The target is a cystatin domain-containing protein from Percomorphaceae.

Target sequence: MLPLLLLATLGLGPAASSHHGRPMPGSPYDISKNSAAVQQAVLGAAHSFNSQSNDAFLFKPSAVLRAQQQVVRGIRYIVDFQISRTVCPKRNRTSDLDRCHLQPPGRLAQTFRCHLELWLIPWKPGRETLELQCRSHQQGPVLIQNHV

Starting minibinder: MKEKLYKFFDELFAEIDNLTEEDIKDIMLEETKDFNEKELKLFGEVTEEMWEKLNQEQKLKFFHGFMMFMKEREAQ

A model of the two together, with the target as the first chain:
């Protein structure tokens, strides 16, 4: 009974395929997980996560699981990735997460699975949107929503 | 001014397959060299309108060129 209420609140429709008869797709398609655009997107999301976090340590992207892009008004990136706690204290004011090593296995190690939707329209500054939802796999689905 | 920008984009898009992302950046920097804030805002508005004329591959190339253009202007 409770799962139906959660599905209704998300407002997700069934099939989203609407490009019947079109020669050029407007649908999302897979792109390289290692592309510069994807790497910059997940890094930006990590900064957003850290700015909203009350954790003692900074988190950084630890794996990209899937990456898609969609040509719309601008580009929409859709990325599933993992973010993991580092050894860098949040108070140290470092912006270079690449130099922050991950926590070793143990009680301080933590990883979230995140879904990012980033819509960039460079000719319209201030109209860009970032939606980030992160969940801990340790406790089942716990939604952590960050807004930019 | 708006008619001048439509012509600029028409000419740019006619050659876009032969241009690099860096070429697009440089062309846009030169066109907007003396633009004030109002002219830059109009430039962005016309861009949004004209973007729809491009096919998918051209949109990707133009998008990355525009990102480079914006980065260069912010550095100045």
């Amino acid at each position: 009974m409770l799962p139906l209420l959660l599905l209704a609140t998300l407002g997700l429709g069934p099939a989203a395929s609407s490009h019947h008869g079109r020669p050029m797709p407007g649908s999302p398609y897979d792109i390289s997980k290692n592309s510069a655009a994807v790497q910059q997107a997940v890094l930006g999301a990590a900064h957003s996560f850290n700015s909203q976090s009350n954790d003692a340590f900074l988190f950084k992207p630890s794996a990209v699981l899937r990456a898609q892009q969609q040509v719309v008004r601008g580009i929409r990136y859709i990325v599933d990735f993992q973010i993991s706690r580092t050894v860098c204290p949040k108070r140290n004011r470092t912006s270079d997460l690449d130099r922050c090593h991950l926590q070793p296995p143990g009680r301080l190690a933590q990883t979230f699975r995140c879904h990012l939707e980033l819509w960039l329209i460079p000719w319209k500054p201030g109209r860009e949107t970032l939606e980030l939802q992160c969940r801990s796999h340790q406790q089942g689905p716990v939604l952590i929503q960050n807004h930019v | 001014m708006k008619e001048k920008l439509y012509k600029f984009f028409d000419e740019l898009f006619a050659e876009i397959d032969n241009l690099t992302e860096e070429d697009i950046k440089d062309i846009m920097l030169e066109e907007t060299k003396d633009f004030n804030e109002k002219e830059l805002k109009l430039f962005g508005e016309v861009t949004e309108e004209m973007w729809e004329k491009l096919n998918q591959e051209q949109k990707l190339k133009f998008f990355h060129g525009f990102m480079m253009f914006m980065k260069e202007r912010e550095a100045q």

Every structure and every effect described here is a computed prediction, and none rests on a binding measurement.

## Round 1: Gly44 to Asn

Gly44, in the binder's third helix, only grazes the target's Trp123. Predicted affinity for the Asn44 variant stays about the same. Asn does rest against Trp123, but the binder shifts and its Trp51 loses contact with the target's Arg73, so gain and loss may cancel. The starting design remains the parent sequence, the one on which the next substitution is made.

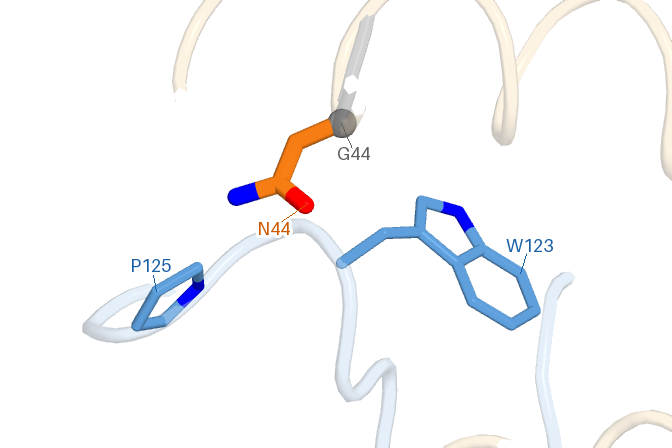
Gly44 to Asn near target Trp123 and Pro125, with the old side chain gray, the new one orange and target residues blue. The close-ups each come from a single predicted structure, whose polar contacts are dashed; the text counts only contacts that most of the models share.

## Round 2: Trp51 to Ile

Binder Trp51, also in helix 3, hydrogen-bonds to the backbone of target Val72 and lies against Arg73, Gly74 and Trp123. The prediction is that Ile here weakens binding severely. The variant cannot be placed reliably on the target. Ile has neither the indole NH nor the broad ring, and both probably help to seat the binder. Trp51 stays.

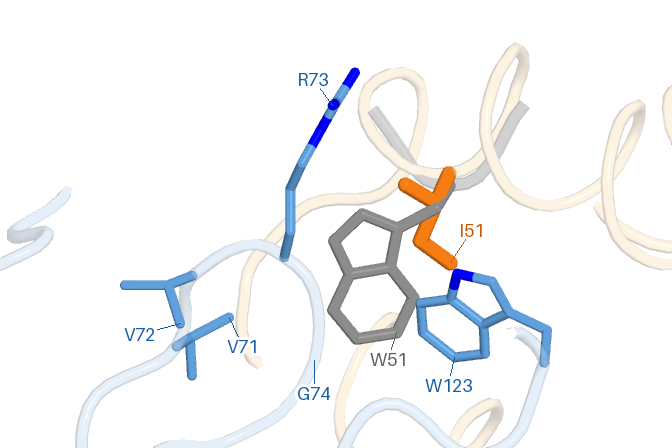
Trp51 to Ile, overlaid on the parent's pose, with target Val71, Val72, Arg73, Gly74 and Trp123.

## Round 3: Glu48 to Asp

Glu48, in binder helix 3, forms salt bridges with target Arg73 and Lys124 and leans on Trp123 and Lys124. In the modelled complex, the Asp48 variant is predicted to bind more favorably than the parent sequence.

Asp keeps these interactions, settles against Arg73 and adds a hydrogen bond to Trp123. The pose adjusts, and binder Phe63 now reaches Trp123 too. One methylene shorter, Asp probably holds the same charge in a snugger position. It is carried forward.

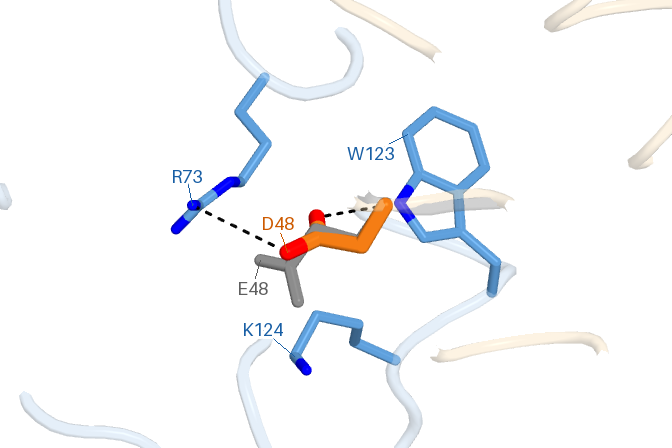
Glu48 to Asp, with target Arg73, Trp123 and Lys124.

## Round 4: Gly44 to Asn with Asp48 present

Binder Gly44 still makes only glancing contact with target Trp123. Next to the parent sequence, the Asn44 variant is predicted to bind about equally well. Asn again meets Trp123 and the binder moves, bringing its Met70 onto target Pro122 while drawing its Phe63 away from Trp123. This looks like another even trade, and Gly is retained.

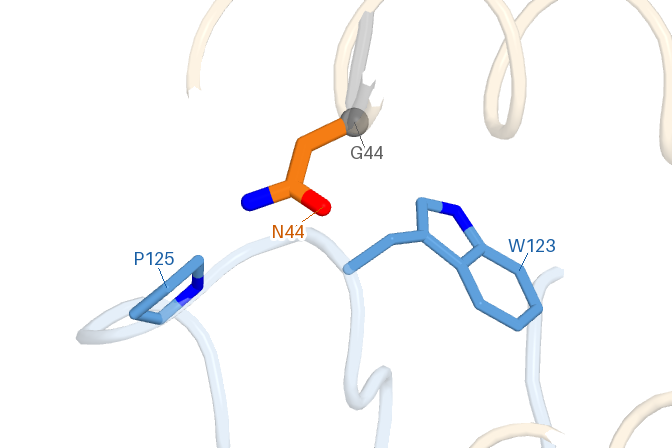
Gly44 to Asn beside target Trp123 and Pro125.

## Round 5: Phe63 to Leu

Phe63, in binder helix 4, touches target Gly74, Ile75, Leu120, Pro122 and Trp123. Following substitution with Leu, the binder is expected to bind far less tightly. No dependable bound arrangement emerges. Leu is hydrophobic too, so the likely lesson concerns size and shape: a flat ring spans this patch in a way that a smaller, branched side chain cannot. Phe63 stays.

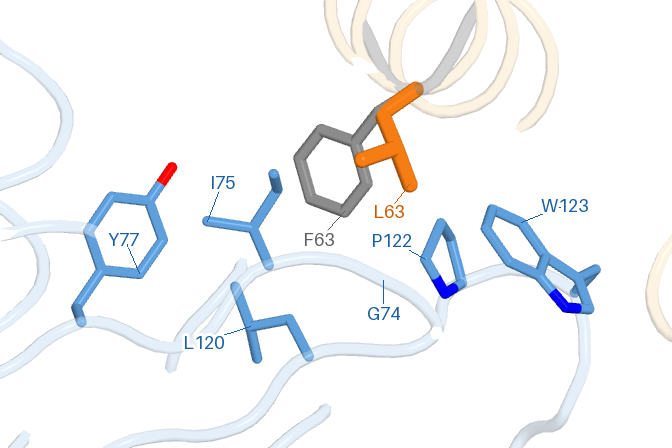
Phe63 to Leu, overlaid on the parent's pose, with target Gly74, Ile75, Tyr77, Leu120, Pro122 and Trp123.

## Round 6: Asp34 to Asn and Gln56 to Arg

Asp34 sits in a binder loop with no lasting target contact, while Gln56, in helix 4, rests on target Val71. Introduce Asn34 and Arg56 and what you get is no real shift in predicted binding. Asn34 also stays clear of the target. In a shifted pose, Arg56 keeps Val71 and extends to target Tyr29, but an added contact need not bring a net gain. Neither substitution is kept.

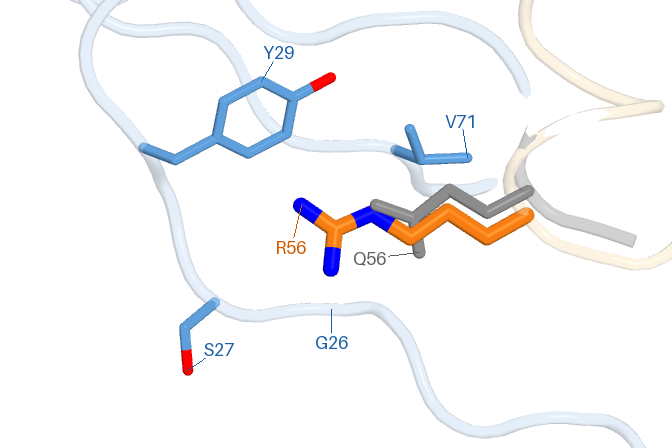
Gln56 to Arg, with target Gly26, Ser27, Tyr29 and Val71.

## Round 7: Glu52 to Leu

In the parent sequence, Glu52 of helix 3 just brushes target Pro23. Predicted affinity for the Leu52 variant goes down. Leu brushes Pro23 in the same way, so the contacts do not explain the drop. Glu52 does pair with target Arg73 in the starting design, which suggests that a negative charge is useful here. Glu is retained.

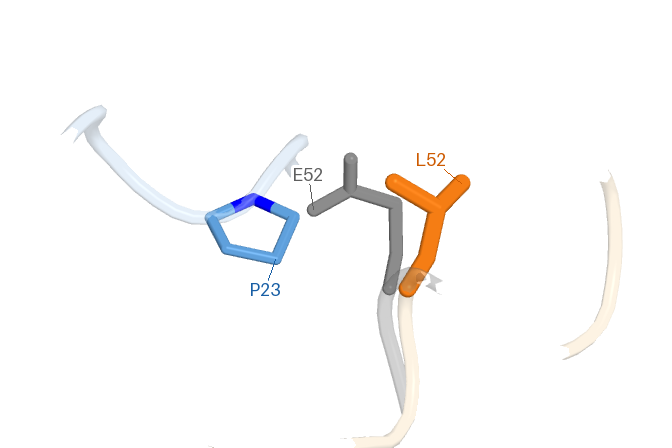
Glu52 to Leu near target Pro23.

## Round 8: Met67 to Arg

Met67, in binder helix 4, lies against target Pro122. The expectation is that Arg here strengthens binding.

Arg keeps the Pro122 contact, plausibly through the hydrocarbon part of its side chain, which would leave the charged tip in water. Elsewhere, binder Leu60 gains target Ile75 and binder Phe63 lets go of Trp123. No new salt bridge appears, and the source of the gain is unclear. Arg67 joins the parent sequence.

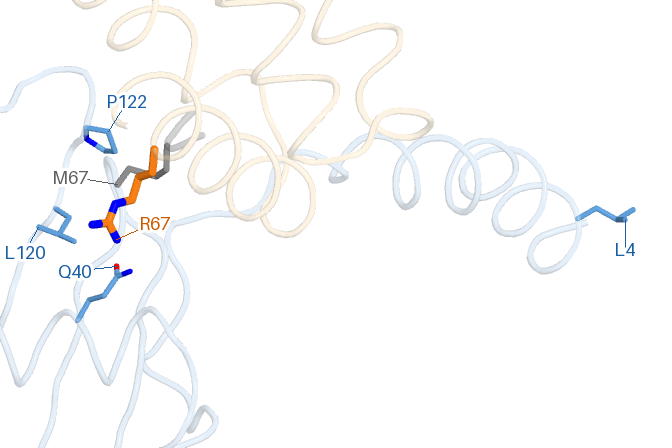
Met67 to Arg, with target Leu4, Gln40, Leu120 and Pro122.

## Round 9: Gly44 to Asn with Asp48 and Arg67 present

Binder Gly44 remains at the very edge of target Trp123. In complex with the target, the Asn44 variant is computed to bind less favorably than the parent sequence. Asn touches Trp123 as before, and no lost contact accounts for the decline. Having been neutral twice and harmful once, this substitution seems to offer nothing, and its effect may depend on the surrounding sequence. Gly44 stays.

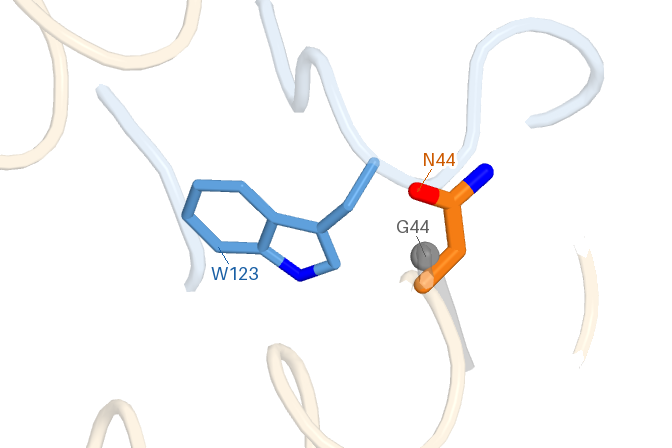
Gly44 to Asn next to target Trp123.

## Round 10: Asn36 to Ser

Asn36 lies in a binder loop and has no persistent contact with the target. Next to the parent sequence, the Ser36 variant is expected to bind about equally well. Ser makes no contact either, and exchanging small polar residues away from the interface probably changes little. The parent sequence keeps Asn.

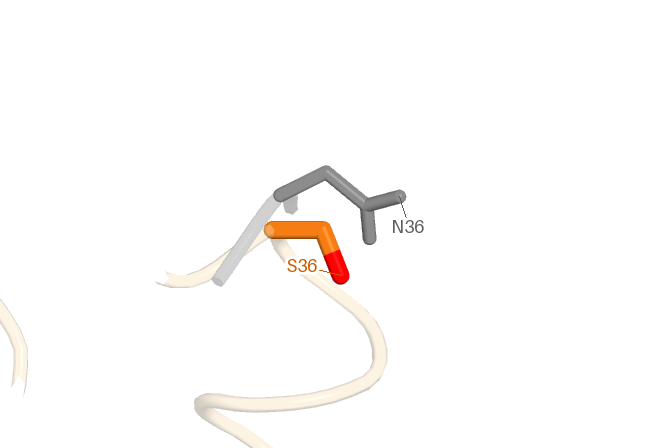
Asn36 to Ser, with no target residue near enough to show.

## Round 11: Leu54 to Ile and Phe66 to Arg

Binder Leu54 is a loop residue that does not engage the target, whereas Phe66, in helix 4, covers target Pro122 and Trp123. Following the change to Ile54 and Arg66, the binder is predicted to bind much less tightly. The model finds no convincing complex. Replacing an aromatic ring with a charge against these largely nonpolar rings is the likelier cause, though Ile54 could also disturb the loop. Both substitutions are dropped.

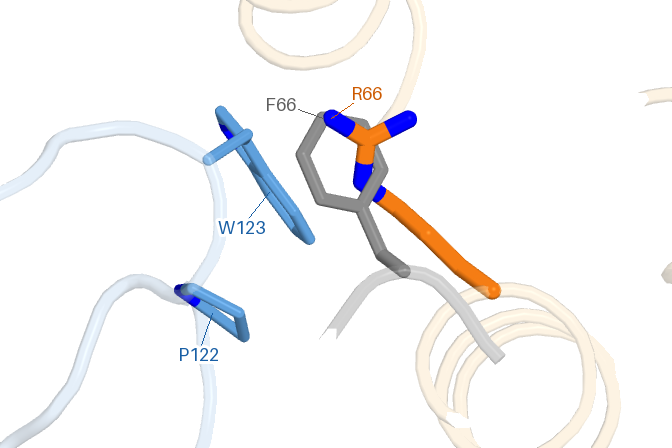
Phe66 to Arg, with target Pro122 and Trp123.

## Round 12: Leu5 to Ile and Lys41 to Glu

Neither Leu5, in binder helix 1, nor Lys41, in helix 3, is in steady contact with the target. Introduce Ile5 and Glu41 and the result is an improvement in predicted binding.

The new residues do not engage the target either, and binder Asp48 even loses its salt bridge to target Lys124, so contacts give no explanation. Glu41 might suit the positive charge on this face of the target, or Ile5 might alter the binder's internal packing. Their effects cannot be separated, and both are carried forward.

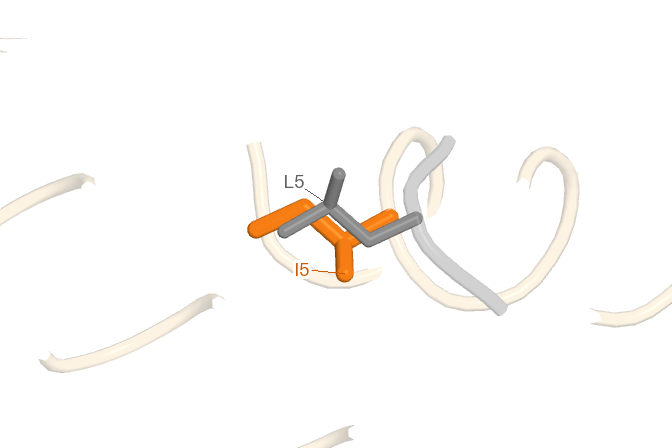
Leu5 to Ile, with no target residue close enough to draw.

## Round 13: Glu45 to Arg and Thr47 to Ile

In binder helix 3, Glu45 now forms a salt bridge with target Lys124, and Thr47 sits against Trp123. Predicted affinity for the variant with Arg45 and Ile47 falls.

Arg45 makes no lasting contact, while Ile47 still touches Trp123. Binder Asp48 recovers its bridge to Lys124, but Trp51 no longer rests on target Val72. Reversing a charge beside Lys124 is a plausible cause, although the bulkier Ile may contribute. The parent sequence is unchanged.

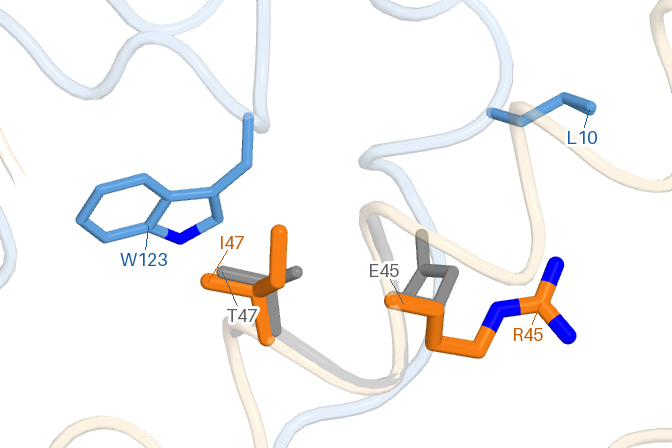
Thr47 to Ile and Glu45 to Arg, with target Leu10 and Trp123.

## Round 14: Arg67 to Glu and Met70 to Gln

In binder helix 4, Arg67 lies on target Pro122 and Met70 only skims it. Together, Glu67 and Gln70 are expected to weaken binding.

Both new residues touch Pro122, Gln70 hydrogen-bonds to its backbone, and the shifted pose returns binder Phe63 to Trp123. These added contacts do not explain a decline. One possibility is that shedding water from the new polar groups costs more than the hydrogen bond repays. Neither substitution is adopted.

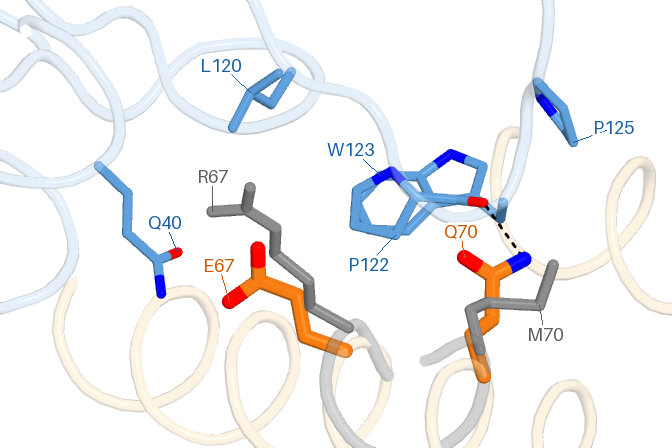
Arg67 to Glu and Met70 to Gln, with target Gln40, Leu120, Pro122, Trp123 and Pro125.

## Round 15: Leu40 to Phe and Gln56 to Leu

Leu40, in binder helix 3, makes no steady target contact, and Gln56 rests on target Val71. In the modelled complex, the variant with Phe40 and Leu56 is predicted to bind more favorably than the parent sequence.

Phe40 stays off the target, Leu56 keeps the Val71 contact, and binder Leu60 loses target Ile75. A nonpolar Leu is a natural partner for valine, and may suit it better than Gln or the Arg of round 6. Phe40 could also act through the binder's fold, so neither gets sole credit. Both enter the parent sequence.

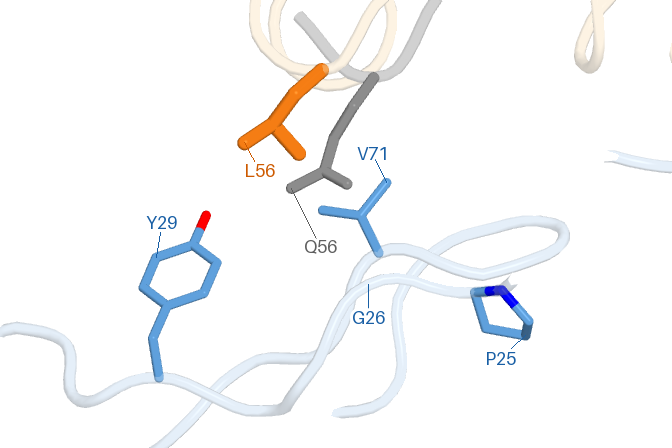
Gln56 to Leu, with target Pro25, Gly26, Tyr29 and Val71.

## Round 16: Lys59 to Arg and Phe62 to Trp

In binder helix 4, Lys59 lies along target Val71 and Phe62 presses on Trp123. Next to the parent sequence, the variant with Arg59 and Trp62 is predicted to bind far worse. The binder shifts, and although Arg59 keeps Val71, Trp62 hardly reaches Trp123. The larger ring may not fit where Phe does, but a contribution from Arg59 cannot be excluded. Both are discarded.

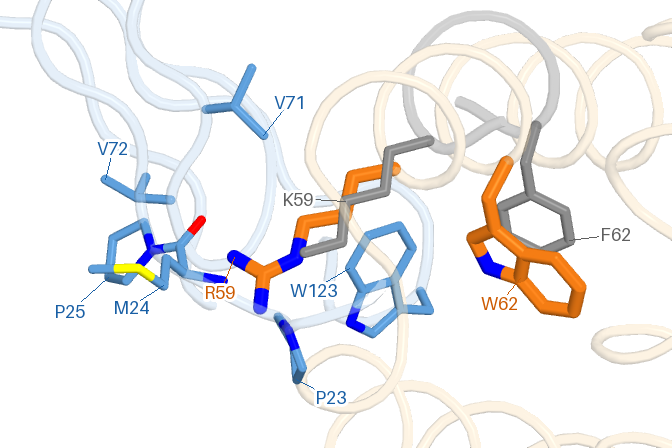
Lys59 to Arg and Phe62 to Trp, with target Pro23, Met24, Pro25, Val71, Val72 and Trp123.

## What the target wants

The best design overall comes from round 15. It carries Ile5, Phe40, Glu41, Asp48, Leu56 and Arg67, has a confidently modelled interface, and is predicted to bind far better than the starting design.

Final sequence: MKEKIYKFFDELFAEIDNLTEEDIKDIMLEETKDFNEKEFELFGEVTDEMWEKLNLEQKLKFFHGFRMFMKEREAQ

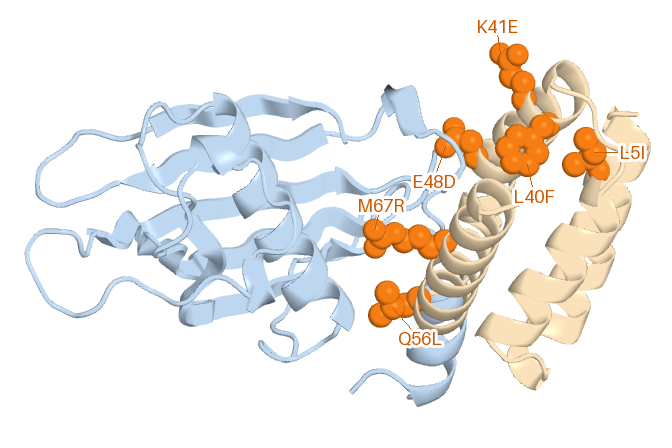
The whole final complex, with the target pale blue, the binder pale orange and side chains that differ from the start as orange spheres.

The predictions favor a binder that uses helices 3 and 4 to grip two stretches of the target, Val71 to Ile75 and Leu120 to Lys124. Aromatic side chains form the center. Binder Trp51 spans Val71 to Gly74 and Trp123 while hydrogen-bonding to the Val72 backbone, and Phe63 covers Gly74, Ile75, Leu120 and Pro122. Binder Phe62, Phe66 and Thr47 flank Trp123.

Beside this center, the predictions favor acidic residues facing the target's basic ones. In the final model, binder Asp48 pairs with Arg73 and Arg127 and hydrogen-bonds to Trp123, while Glu52 also pairs with Arg73. Target Val71 is met by hydrocarbon from binder Leu56, Lys59 and Leu60, and at Pro122 binder position 67 does better with Arg than with Met.

The predictions argue most clearly against smaller aliphatic residues at binder positions 51 and 63, and also against Leu at 52. Asn at 44 brings no benefit. On the weaker evidence of paired substitutions, they disfavor Arg at 45 or 66, Trp at 62, and Glu67 combined with Gln70.